Student: How does an antibody grip a site where strands bearing charged and aromatic side chains meet loops rich in small residues? Any polar group it buries gives up water and needs a new partner. The target here is a C-type lysozyme inhibitor domain-containing protein from Cupriavidus.

Target: MPRHLILSRTRIVALLAFVCASATAQAARAPGIDGVRFPEVRTMRYQCDGGKTLTVRYFNSQDNQAAVFRIDGKPVLAVSTVAASGARYVGGRYEWWTKGESGTLRDLMQAENAAPVLADCKAGS

Starting antibody Fv: VH: EVQLVESGAEVKKPGSSVKVSCKASGDTLSKHIISWVRQAPGQGLEWMGGILPTVGNQNYAQKFQGRVTITADESTSTAYMELSSLRSEDTAVYYCARIPGGDDSSSDSEDDQQVWGQGTTVTVSS VL: QSALTQPASVSGSLGQSVTISCTGSSSYIGGYNEVSWYQQHPGKAPNLMIYDTNRPSGVSNRFSGSKSGNTASLTISGLQAEDEADYYCSSEAGNTPIVFGGGTKLTVL

Computed backbone of the complex, before any changes:
Amino acid sequence: MPRHLILSRTRIVALLAFVCASATAQAARAPGIDGVRFPEVRTMRYQCDGGKTLTVRYFNSQDNQAAVFRIDGKPVLAVSTVAASGARYVGGRYEWWTKGESGTLRDLMQAENAAPVLADCKAGS
Amino acid sequence: EVQLVESGAEVKKPGSSVKVSCKASGDTLSKHIISWVRQAPGQGLEWMGGILPTVGNQNYAQKFQGRVTITADESTSTAYMELSSLRSEDTAVYYCARIPGGDDSSSDSEDDQQVWGQGTTVTVSS
Amino acid sequence: QSALTQPASVSGSLGQSVTISCTGSSSYIGGYNEVSWYQQHPGKAPNLMIYDTNRPSGVSNRFSGSKSGNTASLTISGLQAEDEADYYCSSEAGNTPIVFGGGTKLTVL
Repeated sequence: MPRHLILSRTRIVALLAFVCASATAQAARAPGIDGVRFPEVRTMRYQCDGGKTLTVRYFNSQDNQAAVFRIDGKPVLAVSTVAASGARYVGGRYEWWTKGESGTLRDLMQAENAAPVLADCKAGS
Repeated sequence: EVQLVESGAEVKKPGSSVKVSCKASGDTLSKHIISWVRQAPGQGLEWMGGILPTVGNQNYAQKFQGRVTITADESTSTAYMELSSLRSEDTAVYYCARIPGGDDSSSDSEDDQQVWGQGTTVTVSS
Repeated sequence: QSALTQPASVSGSLGQSVTISCTGSSSYIGGYNEVSWYQQHPGKAPNLMIYDTNRPSGVSNRFSGSKSGNTASLTISGLQAEDEADYYCSSEAGNTPIVFGGGTKLTVL
């Protein structure tokens, strides 16, 4: 009998590869860090002074809130912290503070009276 | 114009919880910071916390951290404040308020309007 | 312990000016911190009179706020009978939680 029966083993390997590809697809769930999950994501686009723009993604759960934005193409993860007014997010040296449809981005390594990195940011169309 | 209407007075036993509602009429809740401020009889004002529904964020005063939960339901334009493990010292009038932000340079008169709820009296007694 | 200190009471005669002080550390008053002032009549909700140096719509120009060092001040000129109330300062901004001062009772003589 010819060695054509060996071809059936190749089909079994292809089926195993398909199962592995399916497992990797399941890893694309809600973003999370070590059991902290963010089932709600909101994206806000802001127009700031000097023709500058900022896009902020807000990641929310019942107990945790975070924001991600880019500075010079580099992502910054900022977590929610205490604020009397609005929503304040701190990550690395940066502070993003929004009071509804407006916000200010500051560099916390600068003096308290230094100009913001991005001033008068307004949520827009 | 915009009004904030709070739920009615509550009488509670020590160790229980109270949930006060704050319904906005004439406007949406989601654009504004909603704050909760209480005042014990004969005492000053005390900030408890607030919520900014637009971005899904809330903050609490350190004194109430772990006992207070502030939420909002945007579909009904209603904010809620729940205080757990009640004690006699929690006897107070509880206000919700929409107070203009300081950093916003907008001159929009709607953003400059303050609105206060009428206050909810919560009495904690055995 | 209150982080913001106000006098317990002040008084003034009709037509005079009075100033109510609010003192705290630089964490509460100095820098970019915004100080607000609230008026409260008995049995009523508080009313925002000043946020930082601004007056909300509908607030008389007899009310003004200022800040110098670690002291914020509310000045009421041309005192009227309806100005008799309790007045609270609050700190709002920075990396500190919001706090209220203990309140000042204004008596108009």

Tutor: We can compare a series of variants, each against the parent, meaning the best design so far. All structures and binding changes are computed predictions, unconfirmed by measurement. H: and L: mark the antibody's heavy and light chains, target residues have no prefix, and numbering is sequential along each chain.

Student: How does H:N59F, in CDR-H2, look for binding?

Tutor: Poor; predicted binding deteriorates. A small amide becomes an aromatic ring, but neither design can be placed reliably on the target, so contacts offer no explanation.

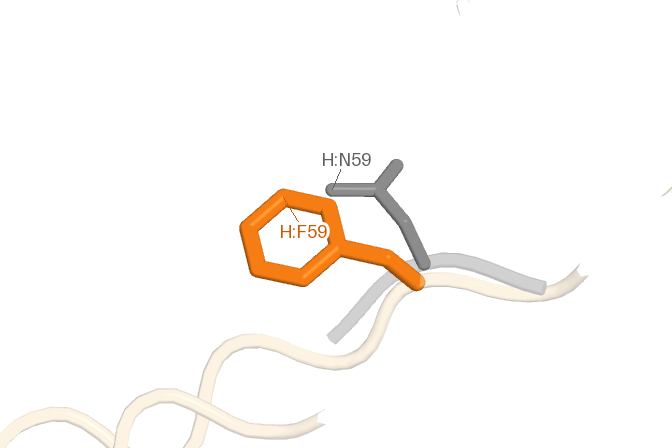
H:N59F, with the parent overlaid on the new pose, shows the old side chain gray and the new orange; target residues, blue in close-ups, are too distant to appear. Throughout, dashed lines are the polar contacts of just the one model drawn; the discussion ignores those that don't recur across predictions.

Student: Does H:N57A, in the same loop, favour binding or disfavour it?

Tutor: Disfavours it, by prediction. Alanine removes an amide capable of hydrogen bonding, though the docking is too uncertain to name a lost partner.

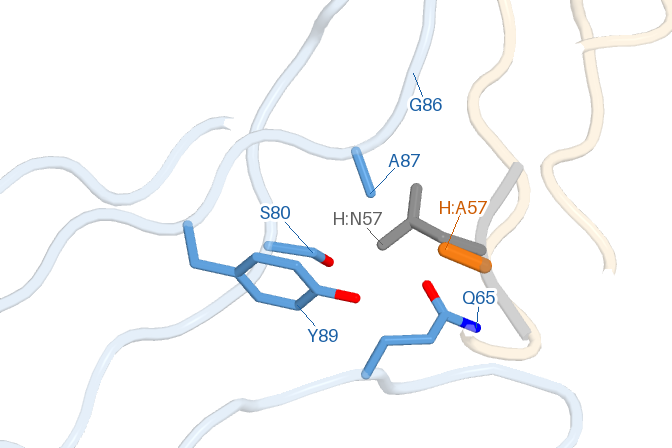
H:N57A with target Gln65, Ser80 and Tyr89.

Student: Assess whether H:N59Y damages binding.

Tutor: It does; modelled binding suffers. Even with a hydroxyl, a ring fares worse than asparagine, and there is still no dependable pose to say why.

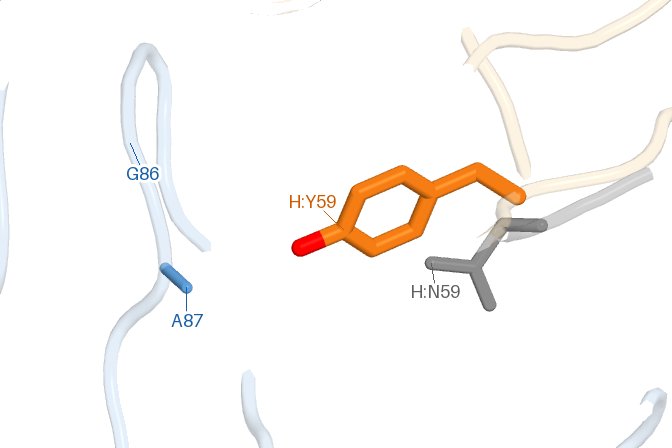
H:N59Y near target Gly86 and Ala87, with the parent overlaid.

Student: How does the smaller H:N59V look?

Tutor: Poor; computed binding falls. The placement remains unsettled, but since valine loses along with both rings, the amide itself may matter.

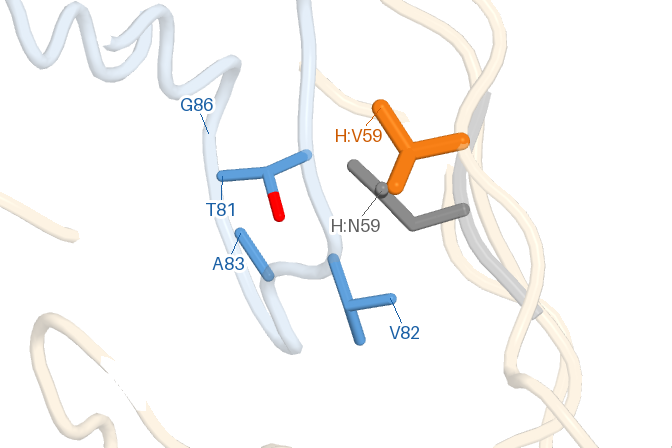
H:N59V with target Thr81, Val82, Ala83 and Gly86.

Student: Does pairing H:S106Y in CDR-H3 with L:E92V in CDR-L3 favour binding?

Tutor: The prediction goes against it. The pair adds a ring and removes a charge, and without a trustworthy structure neither substitution can be singled out.

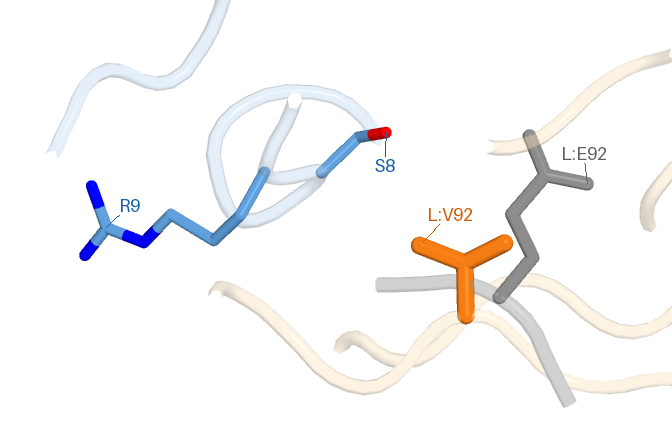
L:E92V near target Ser8 and Arg9, with the parent overlaid.

Student: Is L:Y32W, in CDR-L1, damaging?

Tutor: It isn't; predicted binding is about stable. The larger ring leaves the docking unresolved, and the parent stays.

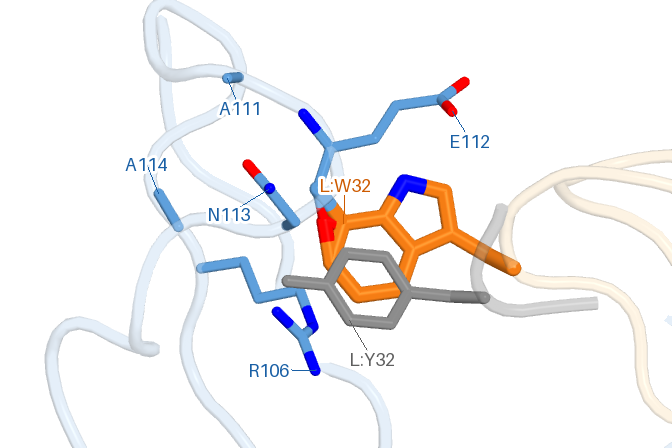
L:Y32W with target Arg106, Glu112 and Asn113.

Student: How does L:E92S look?

Tutor: Poor; binding is expected to weaken. Serine is polar but lacks glutamate's reach and charge. Either could matter, though no reliable contacts support that inference.

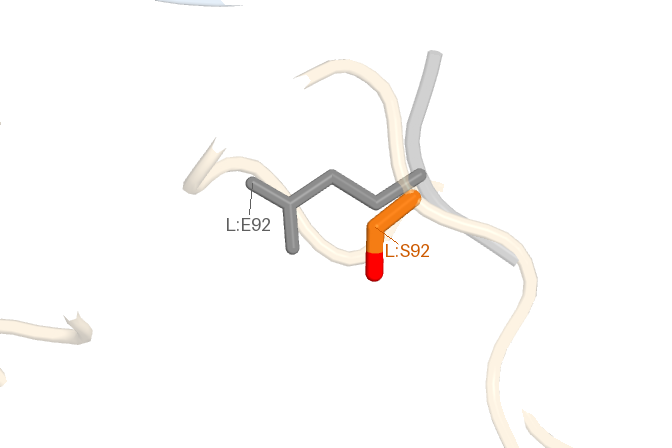
L:E92S with the parent overlaid and no target residue near enough to draw.

Student: Does L:P97T, also in CDR-L3, help or hinder?

Tutor: It hinders modelled binding. Proline may usefully restrain the loop, but the bound geometry is unclear. The starting design remains the parent.

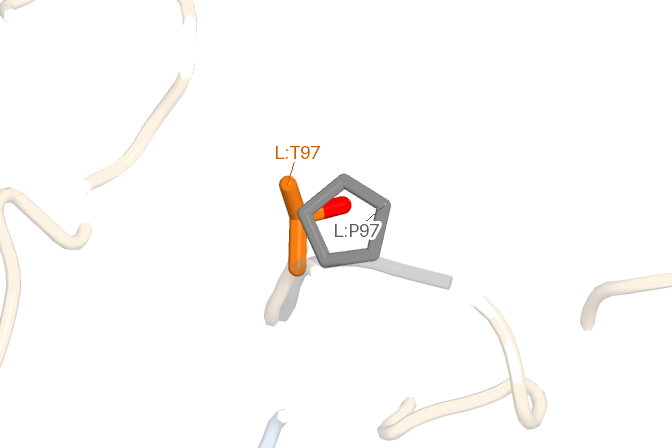
L:P97T with the parent overlaid and no target residue in range.

Student: Assess whether L:G94R together with L:N95D damages binding.

Tutor: It doesn't; predicted binding improves greatly, and a credible pose emerges. In CDR-L3, L:Arg94 forms a salt bridge with target Glu95 and lies against it and Trp97, despite the positive Arg106 nearby. L:Asp95 only grazes target Val82 and Arg88. Arginine's long, charged side chain plausibly suits an acid beside an aromatic ring, but neither substitution appears alone, so the credit belongs to the pair. Both carry forward.

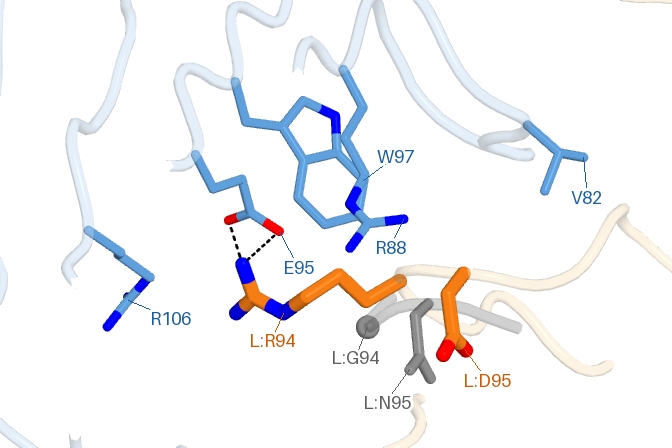
L:G94R and L:N95D with target Val82, Arg88, Glu95, Trp97 and Arg106.

Student: How does H:I33A, in CDR-H1, look?

Tutor: Promising: computed binding improves. Isoleucine rests against target Ser85, Gly86 and Lys99, whereas alanine just brushes Gly86. Elsewhere, H:Trp47 gains contact with Val82, H:Leu52 meets Ala87, and L:Glu92 gains a hydrogen bond to the Ala84 backbone, although H:Val55 loses Thr98. Removing bulk may let the target loop settle better between the antibody chains. This becomes the parent.

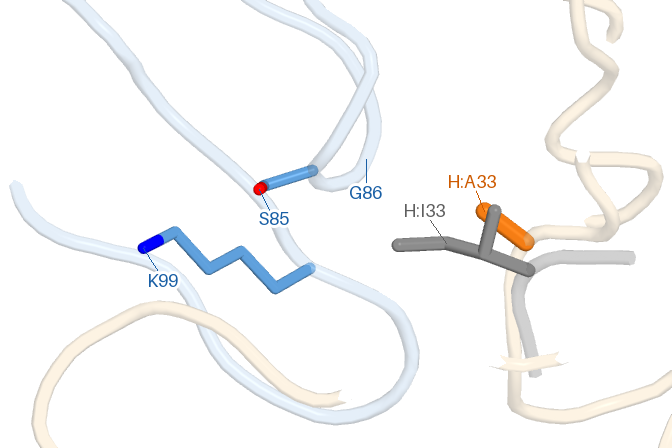
H:I33A with target Ser85, Gly86 and Lys99.

Student: Does H:T54S, in CDR-H2, favour binding or disfavour it?

Tutor: Neither, the prediction suggests. Both residues hydrogen-bond to target Arg42 through their backbone, which may make threonine's methyl dispensable. Target Lys99 gains packing from H:Leu52 and a hydrogen bond from the H:Gly101 backbone, without evident benefit. The parent keeps threonine.

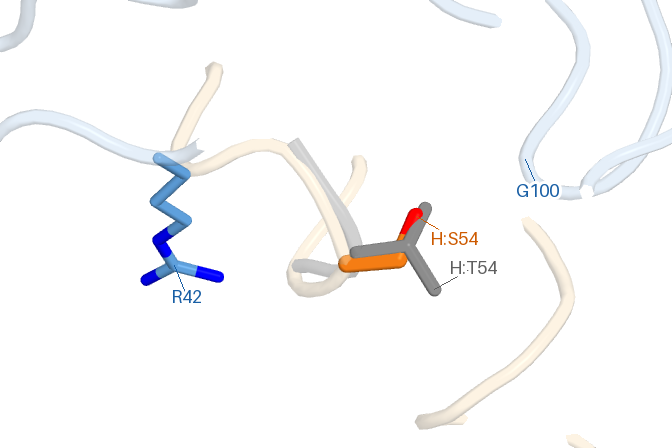
H:T54S with target Arg42 and Gly100.

Student: Assess whether H:N57H harms binding.

Tutor: It does; predicted binding suffers. Asparagine hydrogen-bonds to target Ser80 and Tyr89 and sits against Ala87. Histidine keeps the Ser80 bond and Ala87 contact and adds a bond to Gln65, but merely leans on Tyr89. The contacts of H:Trp47 with Val82 and H:Leu52 with Ala87 disappear, as does the bond from H:Gln58 to the Gln62 backbone. Since alanine also loses, this spot seems to need a compact polar group. Asparagine stays.

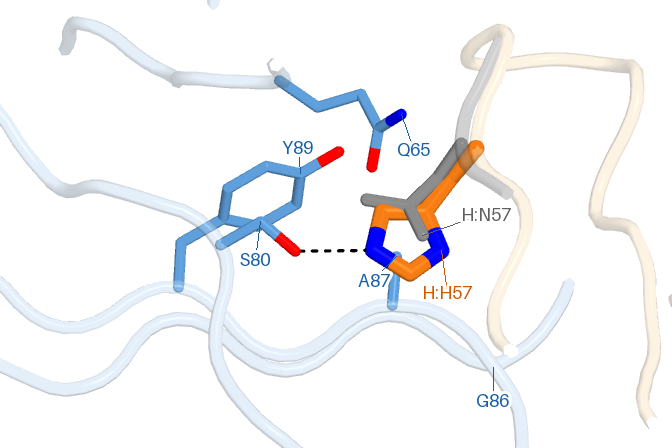
H:N57H with target Gln65, Ser80, Ala87 and Tyr89.

Student: How does L:G31H, in CDR-L1, look?

Tutor: Unremarkable, with modelled binding about unchanged. Either residue scarcely reaches target Glu112, suggesting a peripheral position. L:Glu92 loses its bond to the Ala84 backbone at no clear cost. Glycine is retained.

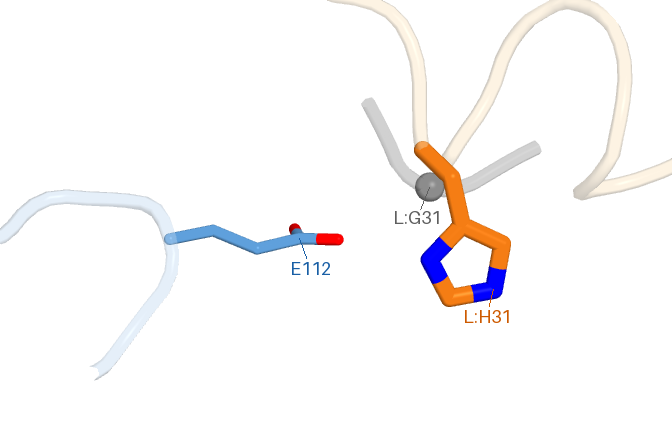
L:G31H with target Glu112.

Student: Does L:A93G, in CDR-L3, favour binding or disfavour it?

Tutor: Favours it, as computed. Alanine makes glancing contact with target Arg88, and glycine with Trp97, which explains little. However, H:Ser105 now nestles against Asp120 and L:Arg94 against Glu112, so glycine's flexibility may help other residues settle. It joins the parent.

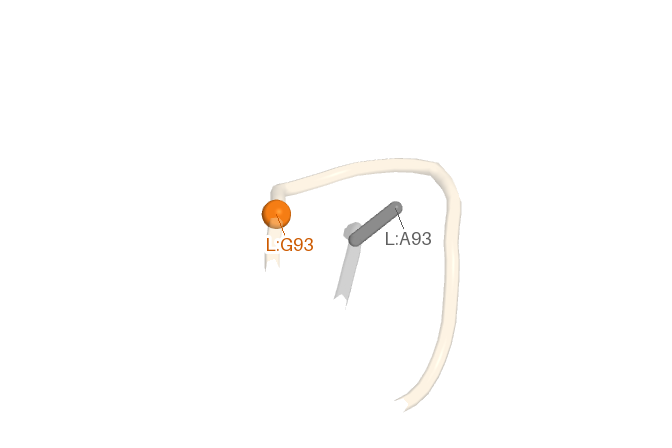
L:A93G, with no target residue close enough to draw.

Student: Would L:E92L damage binding?

Tutor: It would; binding is predicted to suffer. Glutamate touches target Ala84 and hydrogen-bonds to the backbones of Ala84 and Ser85 and to the Ser85 side chain. Leucine trades those bonds for nonpolar contact with Val82, Ala83, Ala84 and Trp97. The H:Ile99 backbone gains a bond to Ser85 and L:Ile98 meets Val82, but bonds vanish from H:Gln58 to Ser61, H:Asn59 to Ala83 and L:Tyr32 to Asn113. A long hydrogen-bond acceptor seems preferred, consistent with the losses for serine and the valine-containing pair. Glutamate stays.

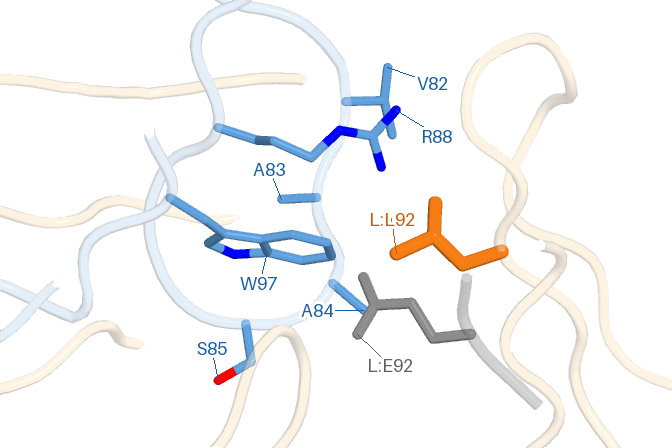
L:E92L with target Val82, Ala83, Ala84, Ser85 and Trp97.

Student: Which design is best overall?

Tutor: The one carrying H:I33A, L:A93G, L:G94R and L:N95D. Its predicted binding is far better than the starting design's, with moderate confidence in the modelled interface.

Its sequence: VH: EVQLVESGAEVKKPGSSVKVSCKASGDTLSKHAISWVRQAPGQGLEWMGGILPTVGNQNYAQKFQGRVTITADESTSTAYMELSSLRSEDTAVYYCARIPGGDDSSSDSEDDQQVWGQGTTVTVSS VL: QSALTQPASVSGSLGQSVTISCTGSSSYIGGYNEVSWYQQHPGKAPNLMIYDTNRPSGVSNRFSGSKSGNTASLTISGLQAEDEADYYCSSEGRDTPIVFGGGTKLTVL

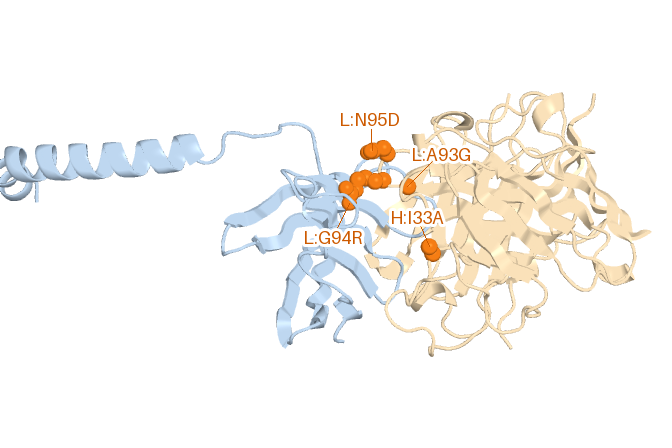
The whole final complex, with the target pale blue, the antibody pale orange and side chains that differ from the start as orange spheres.

Student: So what does this target want from a binder?

Tutor: The predictions favour polar partners for the target loop from Val82 to Gly86, whose small side chains leave backbone accessible. L:Glu92, H:Asn59 and H:Ser35 hydrogen-bond to that backbone, while H:Trp47, H:Leu52 and L:Ile98 supply nonpolar packing. Alongside, the compact amide of H:Asn57 links Ser80 and Tyr89.

Around this core, salt bridges join L:Arg94 to Glu95, L:Glu34 to Lys99 and H:Glu74 to Arg42. The arginine is favoured in company with L:Asp95, and no step probes the other two bridges.

The predictions also favour small residues, as in H:Ala33 and L:Gly93. They argue against replacing H:Asn57 with alanine or histidine, swapping L:Pro97 for threonine, shortening L:Glu92, or trading the polar tips of H:Asn59 and L:Glu92 for hydrophobic bulk.